Designing an antibody Fv against ribosomal protein bS6

The surface this antibody covers is made of two helices and the loop that follows the second, with hydrophobic side chains lying among charged ones. It belongs to small ribosomal subunit protein bS6 from an unclassified Spirochaetota bacterium. All structures here are modelled, so read every effect on binding as a prediction rather than a measurement.

Target sequence: MRPYELTVIFPTEEELYRPAKESVSATLKELGGEIVKEDELGERQLAYEIKDRMRGRYVLYVYKLPPEKVIAAEKVFKLETNILKYLFIRAED

Starting design: VH: DVQLQESGPGLVKPSQSLSLTCSVTGYSKDSFSLWNWIRQFPGNKLEWMGYIGKSGNTEYNPSLKNRVSITRDTSKNQFFLKLNSVTAEDTARYYCTRYLVGLDYWGQGTLVTVSA VL: DIVMTQSQKFMSTSVGDRVSITCKASQNVDSYLAWYQQKPGQSPKLLIYSASSRFTGVPDRFTGSGSGTDFTLTINNMKSEDLADYFCQQDYSFPDTFGAGTKLELK

Predicted complex (target, then binder):
């Protein structure tokens, strides 16, 4: 199974960031995902305002998950207040 | 494995509020599962009522015209339905469910009858 | 609201048959379509999610197909335990909505 990359942007406040970061990992695992690594890439200025914020904390998740489970993950991530933005990078088909 | 169980009064008088509890076991508290209320009317029609997410964020069916609220108590692994100003048309079997890949876990459902 | 239409309320069938249950969405739902089975006195059970993915423990005689607006649940080699109500549901756009159901009955 080919690893996927998921980039997530969180709020900068530690009390919002840390639980949301852990919840992304927990959600991927509950979907049957295998986490290869998590890289905290740090705080950065956003190219534009997202959910009333101009800065975010970036995390890269590298993981193995069946493609059909990505659809389920996208629905729940899209609805989450403490995820500013996410991007799944899937293997080329 | 996730288990859900509904509880609450089975009989409610018109114009009063319906209040139900869903008790949840066997789930990861850290995941972004959505916790839903679904009802099934006589004649088998299913209606999604709303959800509450991990952050306390909610979404409700507009058909309920702001009569519905969903809340939670994470310390007790419970979430709650309140439906105000009930009528006989609210008589249904009420289910609590979990969404992750779909509505993958359901409680047994509890019958609520709205009658004078 | 996205209306989900299951045009047949009842279907008569026999053990061993191939049965196809249809579901049509009033607008595009991509692959955000699930199928549920409900037997008398029981809660609905998830069969198919994301239009074509079988949920854990669902026999391979159940297959889901379609995307966009037209969806089908197919039961190959129908068994007596498959006699139930079947509901489609879109989870593309709130409010989530269900079809009215299709009941499988023995001839």
């Amino acid at each position: 199974m080919r690893p996927y990359e998921l980039t997530v942007i969180f709020p900068t406040e530690e009390e919002l960031y840390r639980p949301a970061k852990e919840s992304v990992s927990a959600t991927l695992k509950e979907l049957g995902g295998e986490i290869v690594k998590e890289d905290e890439l740090g705080e950065r200025q956003l190219a534009y305002e997202i959910k009333d914020r101009m800065r975010g904390r970036y995390v890269l998740y590298v993981y193995k998950l069946p493609p059909e489970k990505v659809i389920a993950a996208e629905k729940v991530f899209k609805l989450e207040t403490n995820i500013l933005k996410y991007l799944f990078i899937r293997a080329e088909d | 494995d996730v288990q859900l169980q509904e509880s609450g009064p089975g009989l409610v008088k018109p114009s009063q509020s319906l209040s139900l509890t869903c008790s949840v076991t066997g789930y990861s508290k850290d995941s972004f599962s959505l916790w839903n209320w679904i009802r099934q009317f006589p004649g088998n029609k299913l209606e999604w009522m709303g959800y509450i997410g991990k952050s306390g964020n909610t979404e409700y069916n507009p058909s309920l015209k702001n009569r519905v609220s969903i809340t939670r108590d994470t310390s007790k692994n419970q979430f709650f339905l309140k439906l105000n100003s009930v009528t006989a048309e609210d008589t249904a079997r009420y289910y609590c469910t979990r969404y992750l890949v779909g509505l993958d876990y359901w409680g047994q459902g509890t019958l609520v009858t709205v009658s004078a | 609201d996205i209306v989900m239409t299951q045009s047949q309320k009842f279907m008569s069938t026999s053990v061993g048959d191939r049965v196809s249950i249809t579901c049509k969405a009033s607008q595009n739902v991509d692959s955000y379509l699930a199928w549920y089975q409900q037997k008398p006195g029981q809660s609905p059970k998830l069969l198919i999610y994301s239009a074509s993915s079988r949920f854990t423990g669902v026999p391979d005689r159940f297959t889901g197909s379609g995307s966009g607006t037209d969806f089908t649940l197919t039961i190959n080699n129908m068994k007596s335990e498959d006699l139930a109500d079947y509901f489609c549901q879109q989870d593309y756009s709130f409010p989530d909505t269900f079809g009215a159901g299709t009941k499988l009955e023995l001839k």

Numbering runs sequentially along each chain. Binder residues carry the label VH or VL, and all others belong to the target. At the start, CDR-H1 lies against target Ser23 to Glu30, with VH Phe32 reaching both helices. CDR-H2 meets target Leu79 and Glu80, CDR-H3 spans the helices, and VL lines the second. Each mutant is built on, and compared with, the current lead, the best design so far.

The first mutant changes VH Lys54 to Ser and VH Ser55 to Asn, which is predicted to weaken binding to the target. In CDR-H2, the long lysine rests against target Ser23, whereas its short replacement only grazes Glu80. The asparagine keeps a hydrogen bond to Glu80, and VH Tyr99 gains one to Lys75. Lost packing or a poorer fit of the larger amide could be responsible. The starting design remains the lead.

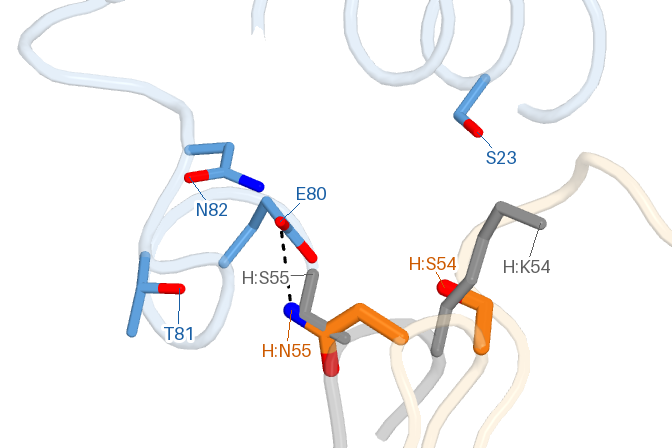
VH Lys54 to Ser and VH Ser55 to Asn by target Ser23, Glu80 and Asn82, with old side chains gray, new ones orange and target residues blue. Throughout, dashed lines are the polar contacts of just the one model drawn; only those that persist from model to model count as bonds in the text.

VH Ser31 to Val with VH Leu34 to Phe is a predicted improvement on the current lead. Both sit in CDR-H1. Valine gives up the serine's hydrogen bond to target Glu30 but packs against Ala26, Thr27 and Glu30. Phenylalanine keeps the leucine's contact with Val76 and extends to Leu79, while VH Asn57 picks up Thr81. Broader nonpolar contact plausibly outweighs the lost bond, though neither replacement can be credited alone. Both are carried forward.

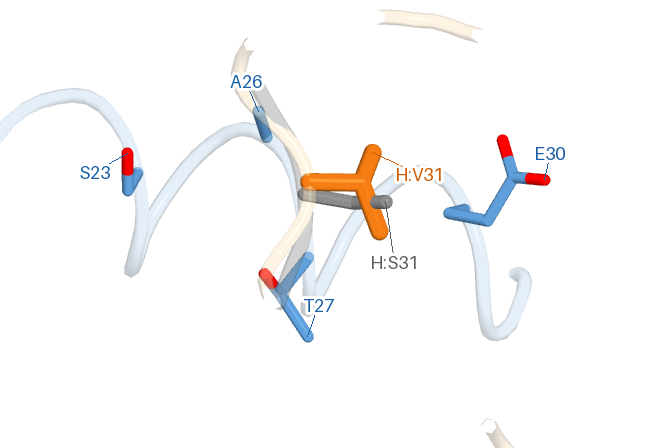
VH Ser31 to Val beside target Ala26, Thr27 and Glu30.

Following VH Val101 to Met and VL Asp91 to Asn, computed affinity turns out about the same. In CDR-H3, the longer methionine trades target Ala72 for Leu31 and Lys69. In CDR-L3, asparagine retains the backbone hydrogen bond to Lys75 and adds packing there. Extra contacts do not always bring a benefit, and the lead stands.

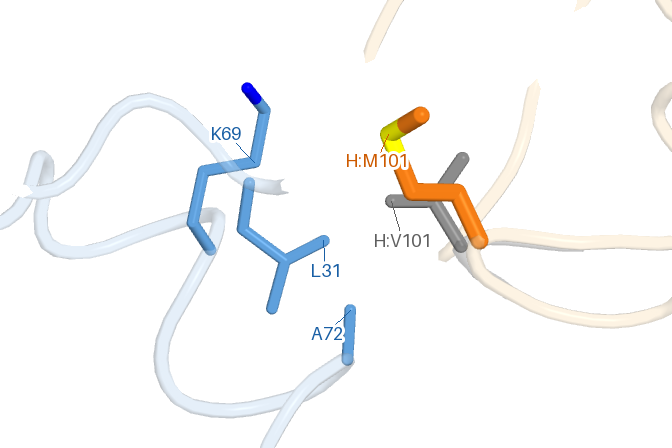
VH Val101 to Met among target Leu31, Lys69 and Ala72.

Once VH Asp30 to Arg and VH Val31 to Asn are made, the binder is expected to grip far more loosely than the current lead. The aspartate makes a backbone hydrogen bond to target Ser23, and the valine covers Ala26, Thr27 and Glu30. The mutant cannot be placed reliably, so its contacts are unknown. A bulky charge reversal next to a new polar amide may disturb CDR-H1. Neither is kept.

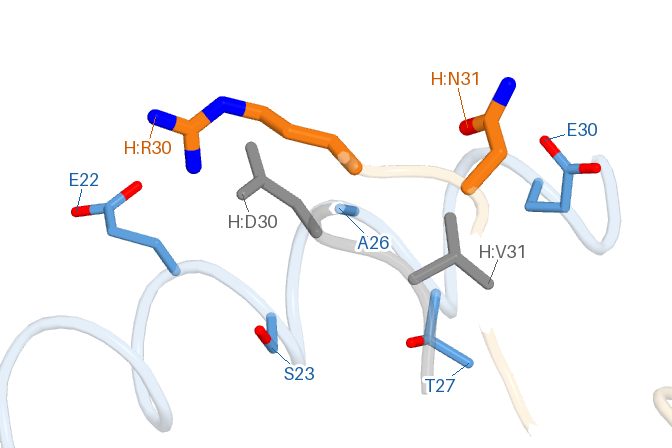
VH Asp30 to Arg and VH Val31 to Asn, overlaid on the lead's pose by target Ser23, Ala26, Thr27 and Glu30.

For VH Phe34 to Ala with VL Ser50 to Arg, the predicted change in binding is a decrease. The ring covers target Val76 and Leu79, but alanine's methyl group hardly reaches Leu79. In CDR-L2, arginine contacts Ile71 as serine does. Lost hydrophobic packing is a likely cost, despite new backbone hydrogen bonds between CDR-H2 and Glu80. The pair is dropped.

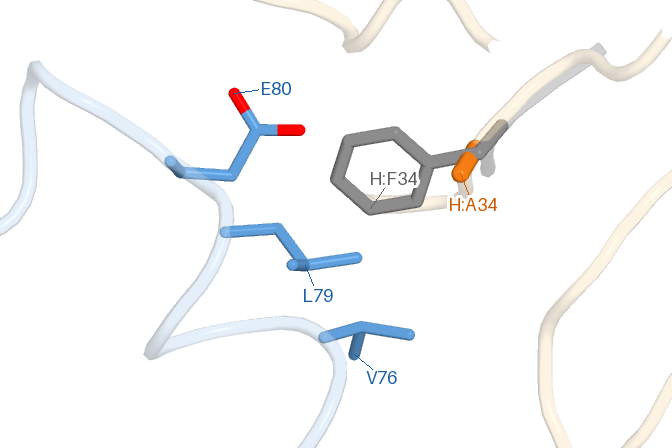
VH Phe34 to Ala near target Val76, Leu79 and Glu80.

Here VH Phe32 to Val with VH Tyr51 to Ser lowers modelled binding. Valine keeps the backbone hydrogen bond to target Thr27 but no longer reaches Ala20, Val24 or Ile83, and serine loses the tyrosine's faint contact with Leu79. The bond from VH Asp30 to Ser23 also disappears. Valine may be too short for the space between the helices, although the loss of the tyrosine could contribute. The lead is unchanged.

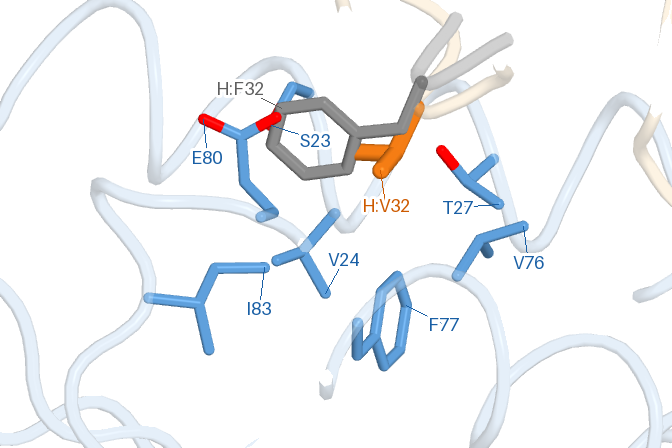
VH Phe32 to Val among target Ser23, Thr27, Val76, Phe77 and Ile83.

Changing VH Leu100 to Arg and VL Tyr92 to Phe is predicted to weaken binding greatly. The CDR-H3 leucine lies against target Glu30 and Leu31, while the CDR-L3 tyrosine only brushes Lys75. No dependable arrangement emerges for the mutant, so we can only suspect that a long, charged side chain suits the spot beside Leu31 poorly, even with a glutamate nearby. Both replacements are discarded.

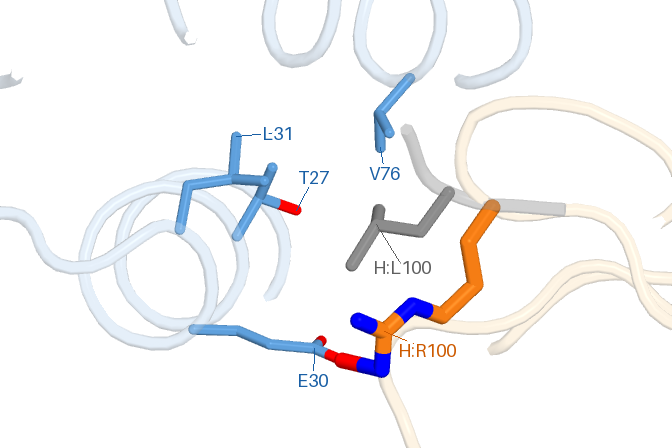
VH Leu100 to Arg near target Glu30, Leu31 and Val76.

VH Arg98 to Thr with VL Phe94 to His is a large predicted regression from the current lead. The arginine's salt bridge to target Glu30 vanishes, and threonine finds no lasting contact. Histidine, smaller and more polar than phenylalanine, keeps little of the packing on Leu79. Either loss could matter, and a new salt bridge from VL Asp91 to Lys75 does not rescue the mutant.

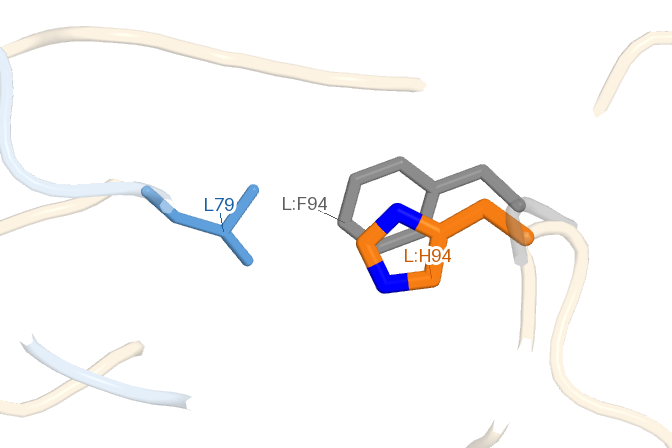
VL Phe94 to His beside target Leu79.

After VH Phe34 to Asp and VL Ser50 to Pro, computed affinity turns out much lower. A ring against target Val76 and Leu79 gives way to a carboxylate close to Glu80, probably adding repulsion to the loss of packing. Proline keeps the contact with Ile71 and adds Glu68, but its rigid backbone may carry a cost of its own. The lead holds.

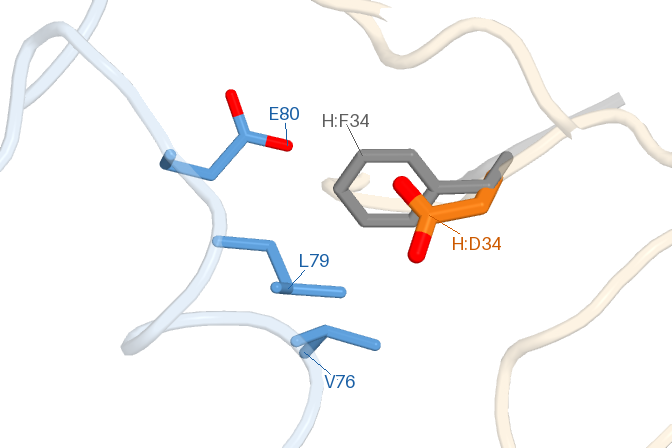
VH Phe34 to Asp near target Val76, Leu79 and Glu80.

With VL Ser31 to Thr and VL Phe94 to Tyr in place, the binder is expected to hold the target more loosely than the current lead. Threonine, like serine, only skims target Ile71 from CDR-L1, and tyrosine still rests on Leu79. The contacts do not explain this result, and the mutant is set aside.

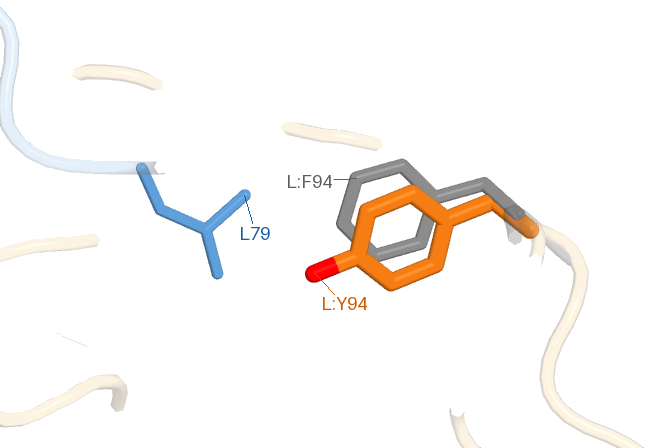
VL Phe94 to Tyr beside target Leu79.

For VH Phe32 to Tyr with VL Ser53 to His, the modelled effect is a decrease in binding. Tyrosine adds a hydrogen bond to the backbone of target Ala20 but loses Val76, and VL Tyr32 loses Ile71. Histidine preserves the serine's contact with Glu68. Fitting a hydroxyl into largely nonpolar surroundings may cost more than its bond repays, though the histidine is not ruled out. Neither is kept.

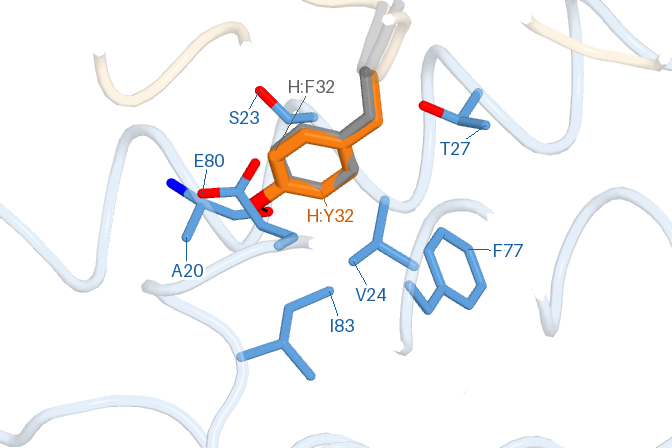
VH Phe32 to Tyr among target Ala20, Val24, Thr27, Phe77 and Ile83.

Here VH Lys54 to Ser with VL Tyr32 to Phe keeps predicted binding roughly steady. Serine again gives up target Ser23, while the CDR-L1 ring covers Ile71 and Lys75 with or without its hydroxyl. The lead stays, but we can infer that the lysine is dispensable, which turns suspicion in the first mutant toward VH Asn55.

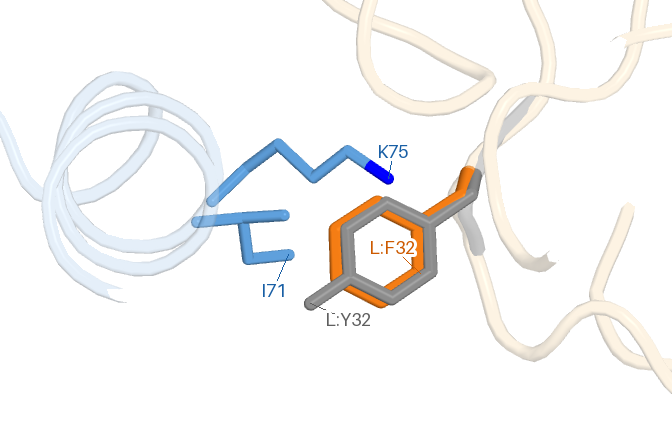
VL Tyr32 to Phe beside target Ile71 and Lys75.

Changing VH Phe32 to Leu and VL Asp91 to Asn is predicted to strengthen binding. Leucine touches less of the target than phenylalanine but retains Ser23, Thr27, Phe77 and Glu80, along with the backbone hydrogen bond to Thr27. Asparagine again adds packing to its bond with Lys75. Since it brings no net gain alongside VH Met101, a better fit of leucine between the helices is a reasonable, unproven explanation. Both enter the lead.

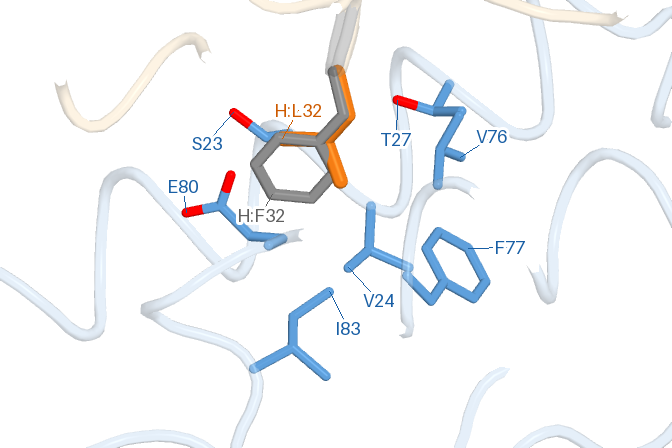
VH Phe32 to Leu among target Ser23, Thr27, Phe77 and Glu80.

VH Asn57 to Met with VH Arg98 to Tyr marks a large computed step back from the current lead. Methionine lacks the asparagine's amide, loses the hydrogen bond to the backbone of target Leu79, and scarcely meets Thr81. Tyrosine makes no stable contact in place of the salt bridge to Glu30. Both mutants lacking VH Arg98 fare very poorly, suggesting that this charge pair matters, although each has a second replacement. The lead stands.

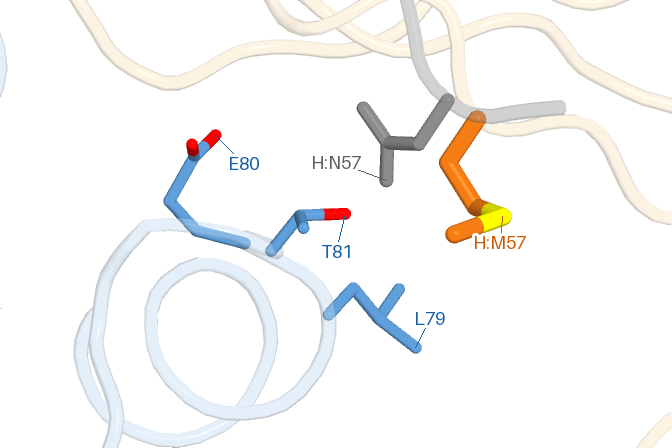
VH Asn57 to Met by target Leu79, Glu80 and Thr81.

Predicted affinity following VH Ser55 to Asn and VL Tyr92 to Phe turns out lower. In this lead the serine hydrogen-bonds to both target Glu80 and Asn82, whereas asparagine bonds only to Glu80. Either aromatic ring merely grazes Lys75. Together with the first mutant, this suggests that a small hydroxyl fits the target loop better than an amide. The pair is dropped.

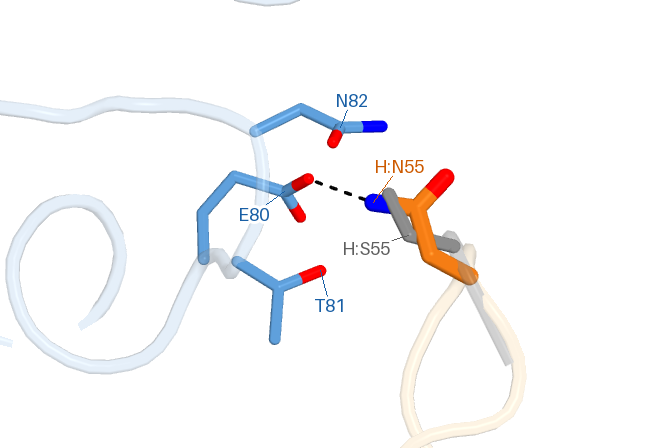
VH Ser55 to Asn by target Glu80, Thr81 and Asn82.

Once VH Asp30 to Lys and VH Leu32 to Ile are made, the expected grip is about as tight as the current lead's. Lysine loses the backbone hydrogen bond to target Ser23 and only skims the first helix. Isoleucine keeps the leucine's contacts and adds Val24 and Val76. The effects may cancel, or both may be small. The lead is retained.

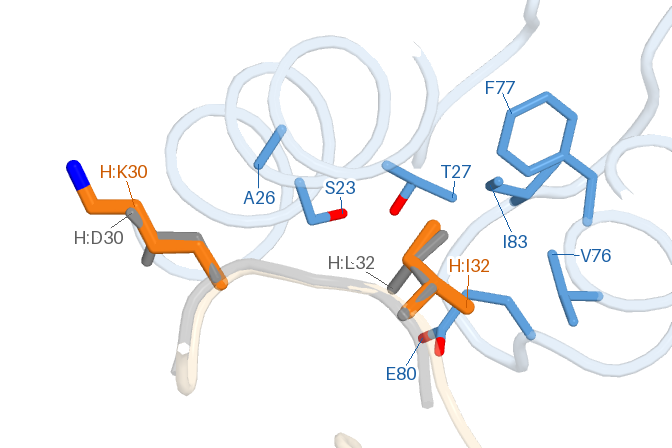
VH Asp30 to Lys and VH Leu32 to Ile near target Ser23, Thr27, Val76 and Phe77.

For VH Phe34 to Leu with VL Tyr92 to Gly, the predicted change in binding is an increase. The restored leucine keeps target Val76 and exchanges Leu79 for Lys75, while glycine gives up a marginal contact with Lys75. Elsewhere VH Leu32 gains Val76, VH Tyr99 bonds to the backbone of Ala72, and VL Tyr49 meets Ala72, though VH Ser55 loses Asn82 and VL Tyr32 loses Lys75. Removing bulk may let the loops settle differently against the second helix. Both replacements are kept.

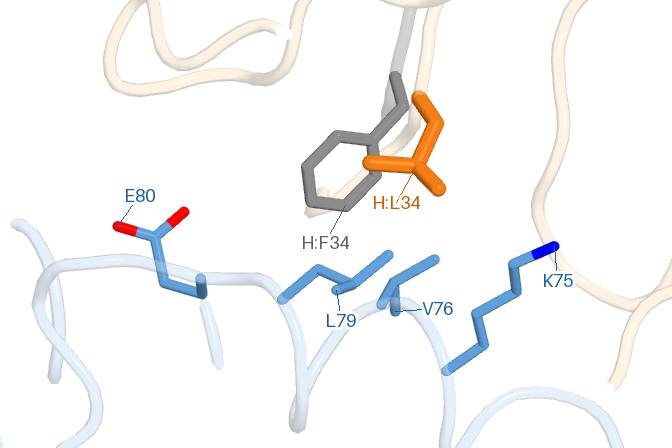
VH Phe34 to Leu near target Lys75, Val76 and Leu79.

This mutant is the best design overall and is predicted to bind far better than the start. Its net replacements are VH Ser31 to Val, VH Phe32 to Leu, VL Asp91 to Asn and VL Tyr92 to Gly.

Final design: VH: DVQLQESGPGLVKPSQSLSLTCSVTGYSKDVLSLWNWIRQFPGNKLEWMGYIGKSGNTEYNPSLKNRVSITRDTSKNQFFLKLNSVTAEDTARYYCTRYLVGLDYWGQGTLVTVSA VL: DIVMTQSQKFMSTSVGDRVSITCKASQNVDSYLAWYQQKPGQSPKLLIYSASSRFTGVPDRFTGSGSGTDFTLTINNMKSEDLADYFCQQNGSFPDTFGAGTKLELK

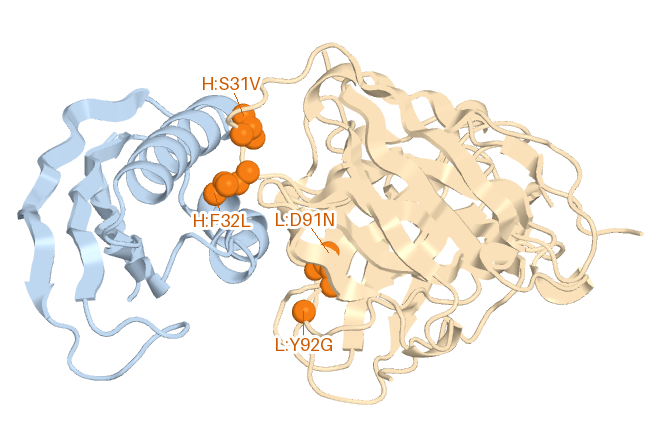
The whole final complex, with the target pale blue, the binder pale orange and side chains that differ from the start as orange spheres.

Because the replacements come in pairs, preferences at single positions remain inferences. The predictions favor a hydrophobic centre of moderately sized side chains: leucine, or perhaps isoleucine, at VH 32 between the helices, valine at VH 31 over target Ala26, leucine or phenylalanine at VH 34 on Val76, VH Leu100 against Leu31, and VL Phe94 on Leu79. Around it they favor VH Arg98 paired with Glu30, VH Ser55 bonded to Glu80, and VH Asn57 bonded to the backbone of Leu79. Target Lys75 takes a backbone hydrogen bond from VL Asn91 and a salt bridge from VL Asp96, while VL 92 appears to need no side chain.

The predictions argue against removing VH Arg98, placing charge at VH 34 or VH 100, shrinking VH 32 to valine or VH 34 to alanine, and using more polar rings at VH 32 or VL 94. They also disfavor asparagine at VH 55, and arginine at VH 30 combined with asparagine at VH 31.